# Reshaping a minibinder against a bacterial thioesterase domain-containing protein

Target sequence: MNPESAHLISKAISGPFAKHLSISVVEAKTGHAVLEMPIGKIHKEIDGKVSYGAIVALADTTIGIGARTVMGKGEESATLEIQIIQLEQTSASHLISNSIIRREDDMLITGTVTVSDKHGNEIAIGQGTFAIFQANQSPTHIKTSAPS

Starting binder, 93 residues: HRSSAYARALAIQQLLTIAQYIKFRDGSFDPEKLRELARRVAAATDTDEIADLIREFLTPEQRERFRRIARRIPKSDNPQAVQFRRLFRALLR

The site on this bacterial protein was mostly a surface of β-strands. Binder helix 1 lay across it, from target Gln83 and Ile85 past Thr112 to Ile100 and Arg102. The following loop and the start of helix 2 reached target Arg102 and Glu104, while helix 4 and its trailing loop met target Leu87, Glu88 and Glu122.

All structures and effects here were computed, and none came from experiment. Each step made one replacement in the template, meaning the best design up to that point.

## Helix 1 and the loop that follows it

Step 1 was F29Q, at a binder loop residue whose backbone hydrogen-bonded to target Arg102. Carrying it, the binder was predicted to interact more weakly than the template. No reliable bound arrangement emerged, so there were no new contacts to read. The phenyl ring may have helped shape the loop in a way that flexible, polar glutamine could not.

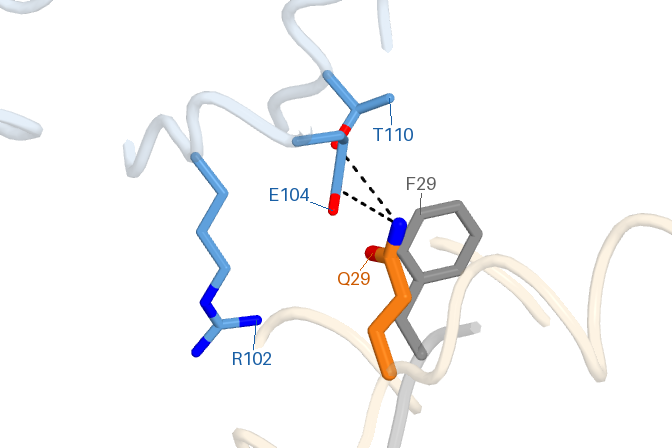
F29Q near target Arg102, Glu104 and Thr110, with the old side chain gray, the new one orange and target residues blue, as in all close-ups. Dashes in these pictures mark polar contacts in a single prediction; the discussion ignores those that don't recur across predictions.

Step 2, F29Y, added a hydroxyl to the same ring beside target Arg102. For predicted binding, this was harmful. Tyr29 kept the backbone bond and packed against Arg102, and binder Thr17 gained a hydrogen bond to target Gln83. These contacts did not explain the loss, though the position may tolerate added polarity poorly.

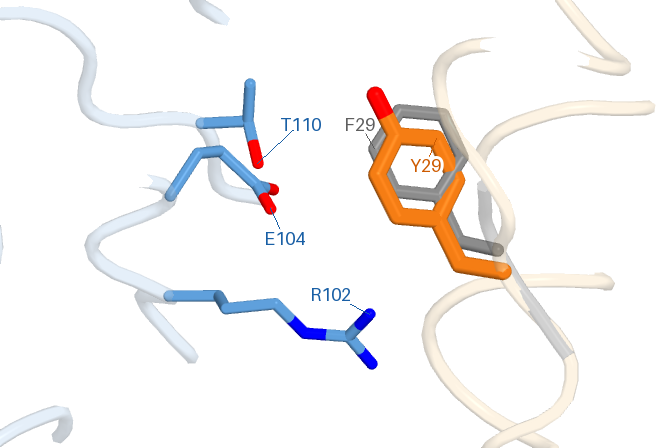
F29Y with target Arg102, Glu104 and Thr110.

Step 3 tried T17N in helix 1, where the binder's threonine rested against target Ile85 and Gln127. Predicted binding fell sharply. The complex could not be modelled with confidence. Threonine is compact and branches next to the backbone, and asparagine probably could not reproduce that fit.

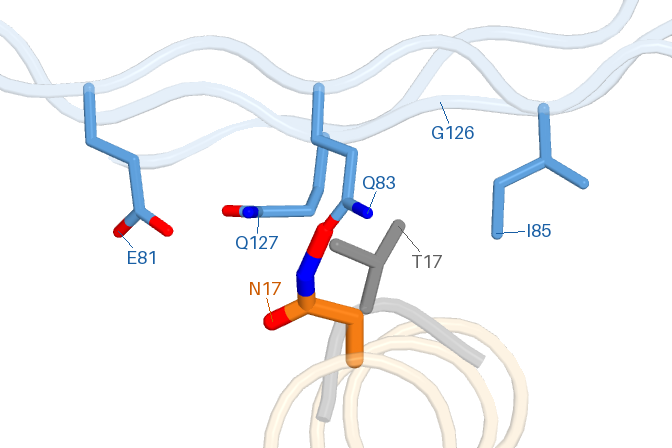
T17N among target Gln83, Ile85 and Gln127.

Step 4 moved one helical turn along to Q20H, replacing a glutamine that packed against target Gln127. In the prediction, this variant roughly matched the template, which stayed unchanged. His20 kept the packing and added a hydrogen bond to Gln127, while binder Arg72 gained packing against target Glu122. An exposed hydrogen bond often earns little because it replaces one made with water.

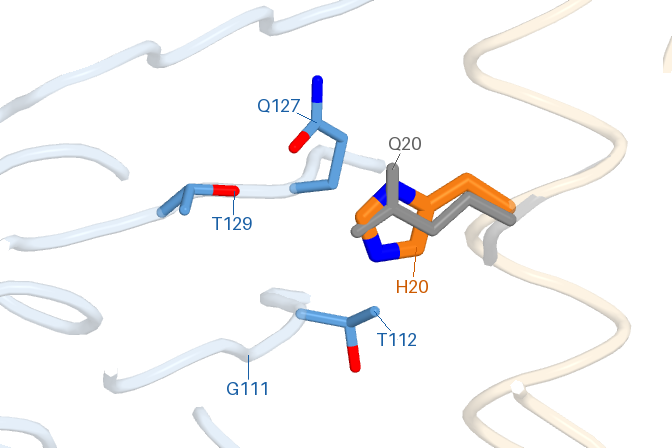
Q20H near target Thr112, Gln127 and Thr129.

Step 5 returned to the loop with F29N, at the binder residue bonded through its backbone to target Arg102. The model suggested lower affinity than before. That bond survived, but binder Arg25 lost its bond to the backbone of target Thr112. Since both amides and tyrosine had fallen short, a purely nonpolar ring seemed to suit this loop best.

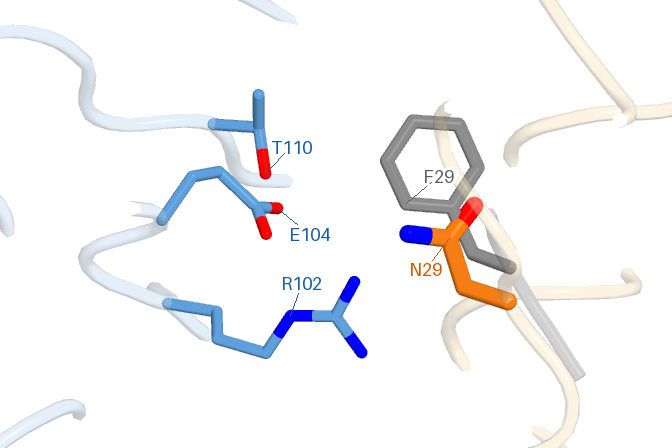
F29N beside target Arg102, Glu104 and Thr110.

Step 6 was D30Q, at a neighboring binder residue with no consistent target contact. The modelled complex appeared about as stable as the template's, and the replacement was not kept. Gln30 only grazed target Arg102, so this position probably lay too far out for its charge to matter much.

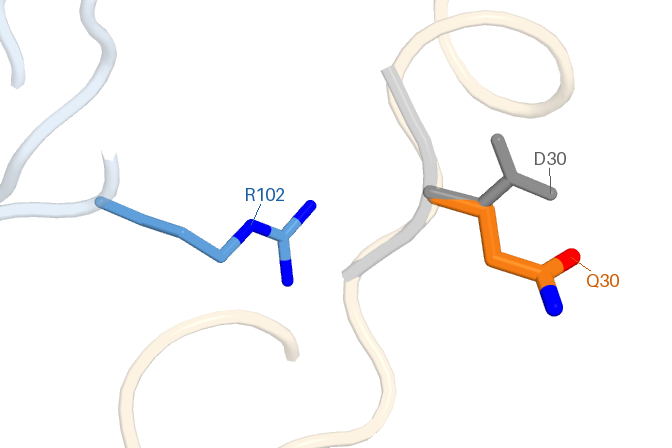
D30Q and target Arg102.

## The two arginines and the Ile85 patch

Step 7 reversed a charge in helix 1 with R25E. Binder Arg25 had packed against target Ile100 and hydrogen-bonded to Asn98, Thr112 and Thr114, including the Thr112 backbone. With glutamate, the predicted interaction was weaker than the template's. Glu25 made no lasting contact, and binder Phe24 lost target Ile101. Binder Gln13 and Tyr21 gained packing on target Gln83 and Thr114, respectively, without making up the difference. Glutamate is shorter and cannot donate hydrogen bonds when charged, which likely cost it the network.

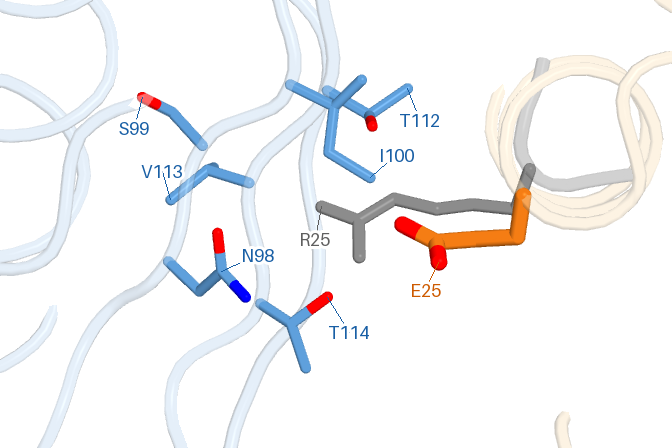
R25E facing target Asn98, Ile100, Thr112 and Thr114.

Step 8 was R72P in helix 4. This binder arginine lay against target Leu87, formed salt bridges with Glu88 and Glu122, and bonded to the Glu122 backbone. The replacement was very damaging to predicted binding, and no dependable pose was found. Proline removed the positive charge facing two acids and could also have distorted the helix; this step could not separate those effects.

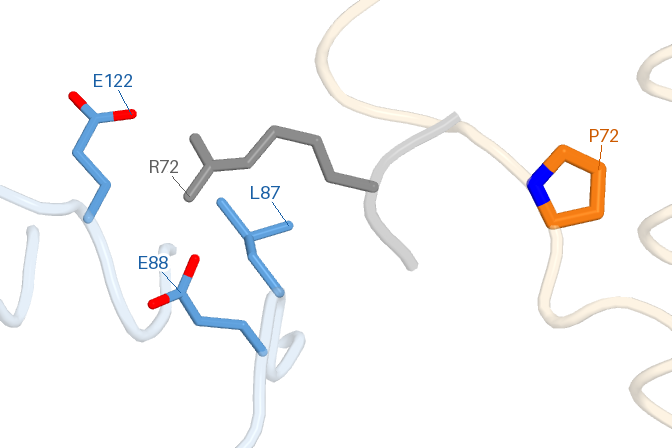
R72P laid onto the earlier design's pose, with target Leu87, Glu88 and Glu122.

Step 9, T17Q, put a longer side chain where the binder's threonine met target Ile85 and Gln127. Computed binding dropped steeply, and the binder's placement was again uncertain. Extra reach had done no better than asparagine, consistent with a snug space beneath the helix.

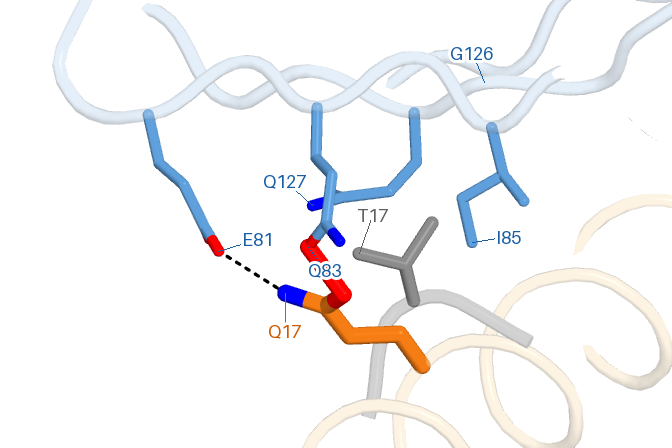
T17Q near target Gln83, Ile85 and Gln127.

## The edges of the site

Step 10 was P31Y at the start of helix 2, where the binder's proline touched target Glu104. This variant outperformed the template in predicted binding and became the new template. Tyr31 packed against target Leu108 and Thr110 instead. The larger ring probably covered nonpolar strand surface that proline could not reach.

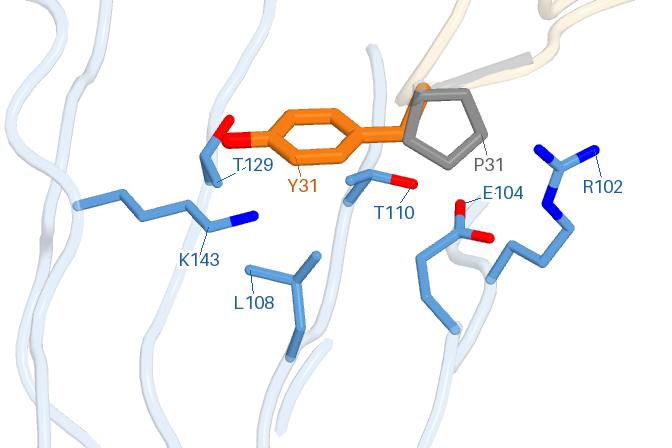
P31Y with target Glu104, Leu108, Thr110 and Thr129.

Step 11 tried I73F on this Tyr31 template, at a binder loop residue resting on target Ile85. The model left affinity about where it was, so isoleucine stayed. Phe73 touched the same Ile85 and nothing more, suggesting that either hydrophobic shape served and the extra bulk found no use.

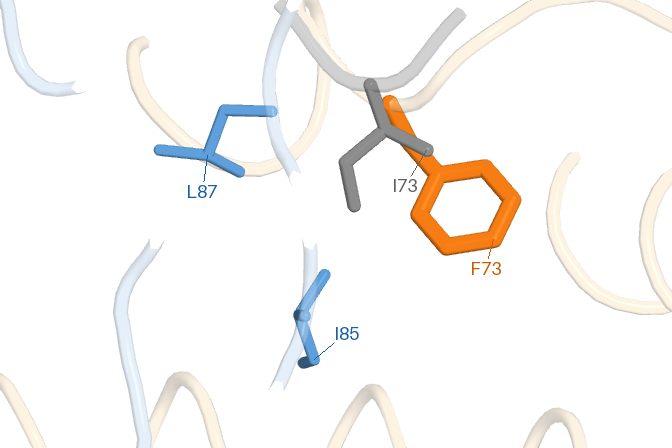
I73F beside target Ile85 and Leu87.

## The face of helix 1 over Thr112 and Gln127

Step 12 was Y21L. The binder's tyrosine had packed against target Thr112 and Ile125 and hydrogen-bonded to Thr114. With leucine, the modelled complex appeared far less stable than the template's. Leu21 kept both packing partners but lacked the hydrogen bond. Binder Arg25 lost its bonds to target Asn98 and gained a salt bridge with Glu122, while binder Phe24 lost target Ile101. New packing of binder Thr17 on target Gly126, and binder Tyr31 on target Glu104, did not compensate. Tyrosine likely both anchored the helix and held the neighboring arginine in place.

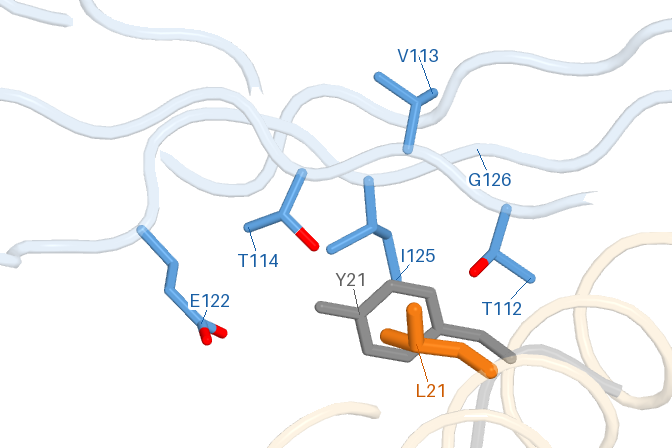
Y21L over target Thr112, Thr114 and Ile125.

Step 13, F24Y, altered the binder ring lying across target Ile100, Ile101, Arg102, Thr110, Gly111 and Thr112. The predicted interaction was about as strong as the template's, and phenylalanine was retained. Tyr24 lost Ile101 but hydrogen-bonded to both the side chain and backbone of Thr110. Those bonds may only have repaid the cost of taking a hydroxyl out of water.

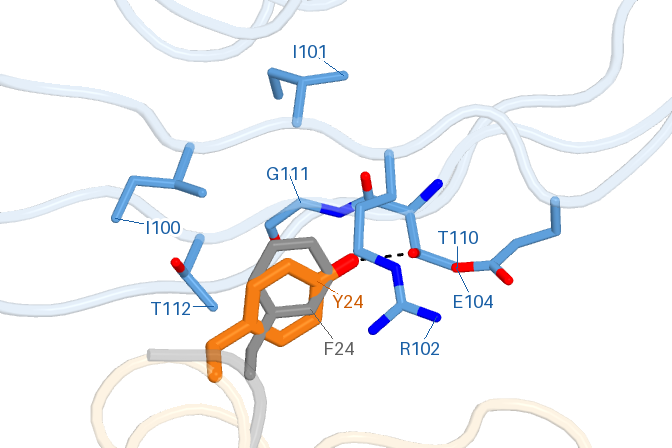
F24Y among target Ile100, Arg102, Thr110 and Thr112.

Step 14 was T17I, a nonpolar replacement for the binder threonine against target Ile85 and Gln127. For predicted binding, it was severely harmful, and it yielded no trustworthy complex. Isoleucine shares threonine's branching, so branching alone was not enough. All three replacements here were larger than threonine, pointing to a size limit, although a specific need for its hydroxyl remained possible.

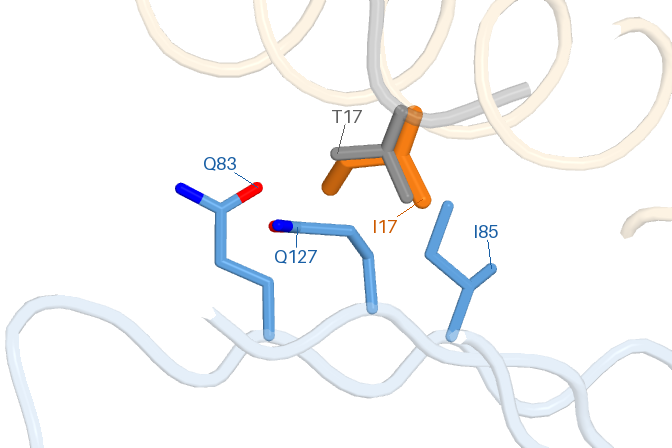
T17I with target Gln83, Ile85 and Gln127.

Step 15 was Q20F, where the binder's glutamine packed against target Gln127. Predicted binding rose, and the replacement was kept. Phe20 retained Gln127 and also reached target Thr112. Given that histidine had been neutral on the earlier template, the gain probably came from a larger, nonpolar ring covering more of the sheet.

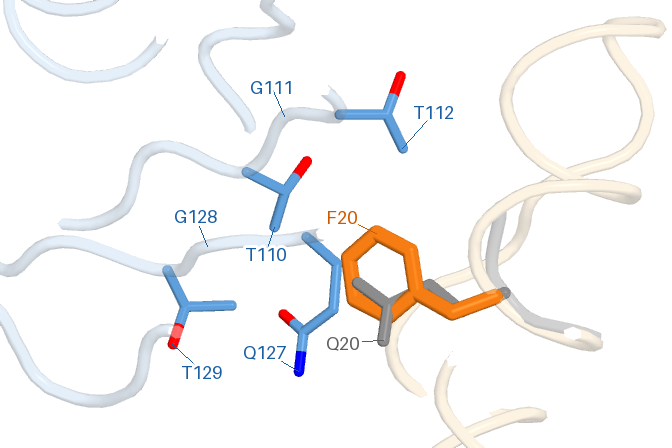
Q20F above target Thr112, Gln127 and Thr129.

## The resulting interface

The best design overall carried P31Y and Q20F: HRSSAYARALAIQQLLTIAFYIKFRDGSFDYEKLRELARRVAAATDTDEIADLIREFLTPEQRERFRRIARRIPKSDNPQAVQFRRLFRALLR

It was predicted to bind far better than the starting design, with a confidently modelled interface. In that complex, binder Tyr31 also reached target Thr129, and binder Phe29 packed against target Thr110.

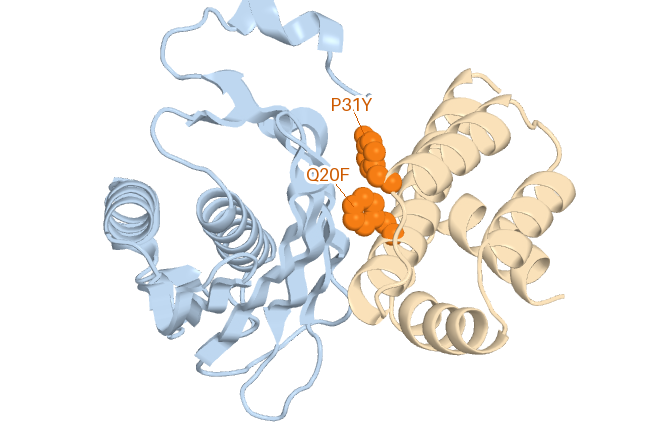
The whole final complex, with the target pale blue, the binder pale orange and the side chains that differ from the start as orange spheres.

The predictions favored a binder that kept small Thr17 against target Ile85 and Gln127, Tyr21 bonded to target Thr114, and Arg25 donating hydrogen bonds around target Asn98 and Thr112. They also favored retaining Arg72 opposite target Glu88 and Glu122, and Phe29 in the loop. The gains came from aromatic coverage of the strands, with Phe20 over target Thr112 and Gln127, and Tyr31 over target Leu108 and Thr110.

Binder position 24 accepted phenylalanine or tyrosine, 73 accepted isoleucine or phenylalanine, and 30 accepted aspartate or glutamine. The predictions argued against larger residues at 17, leucine at 21, an acid at 25, polar groups at 29 and proline at 72. Extra hydrogen bonds at 20 and 24 brought no clear predicted benefit.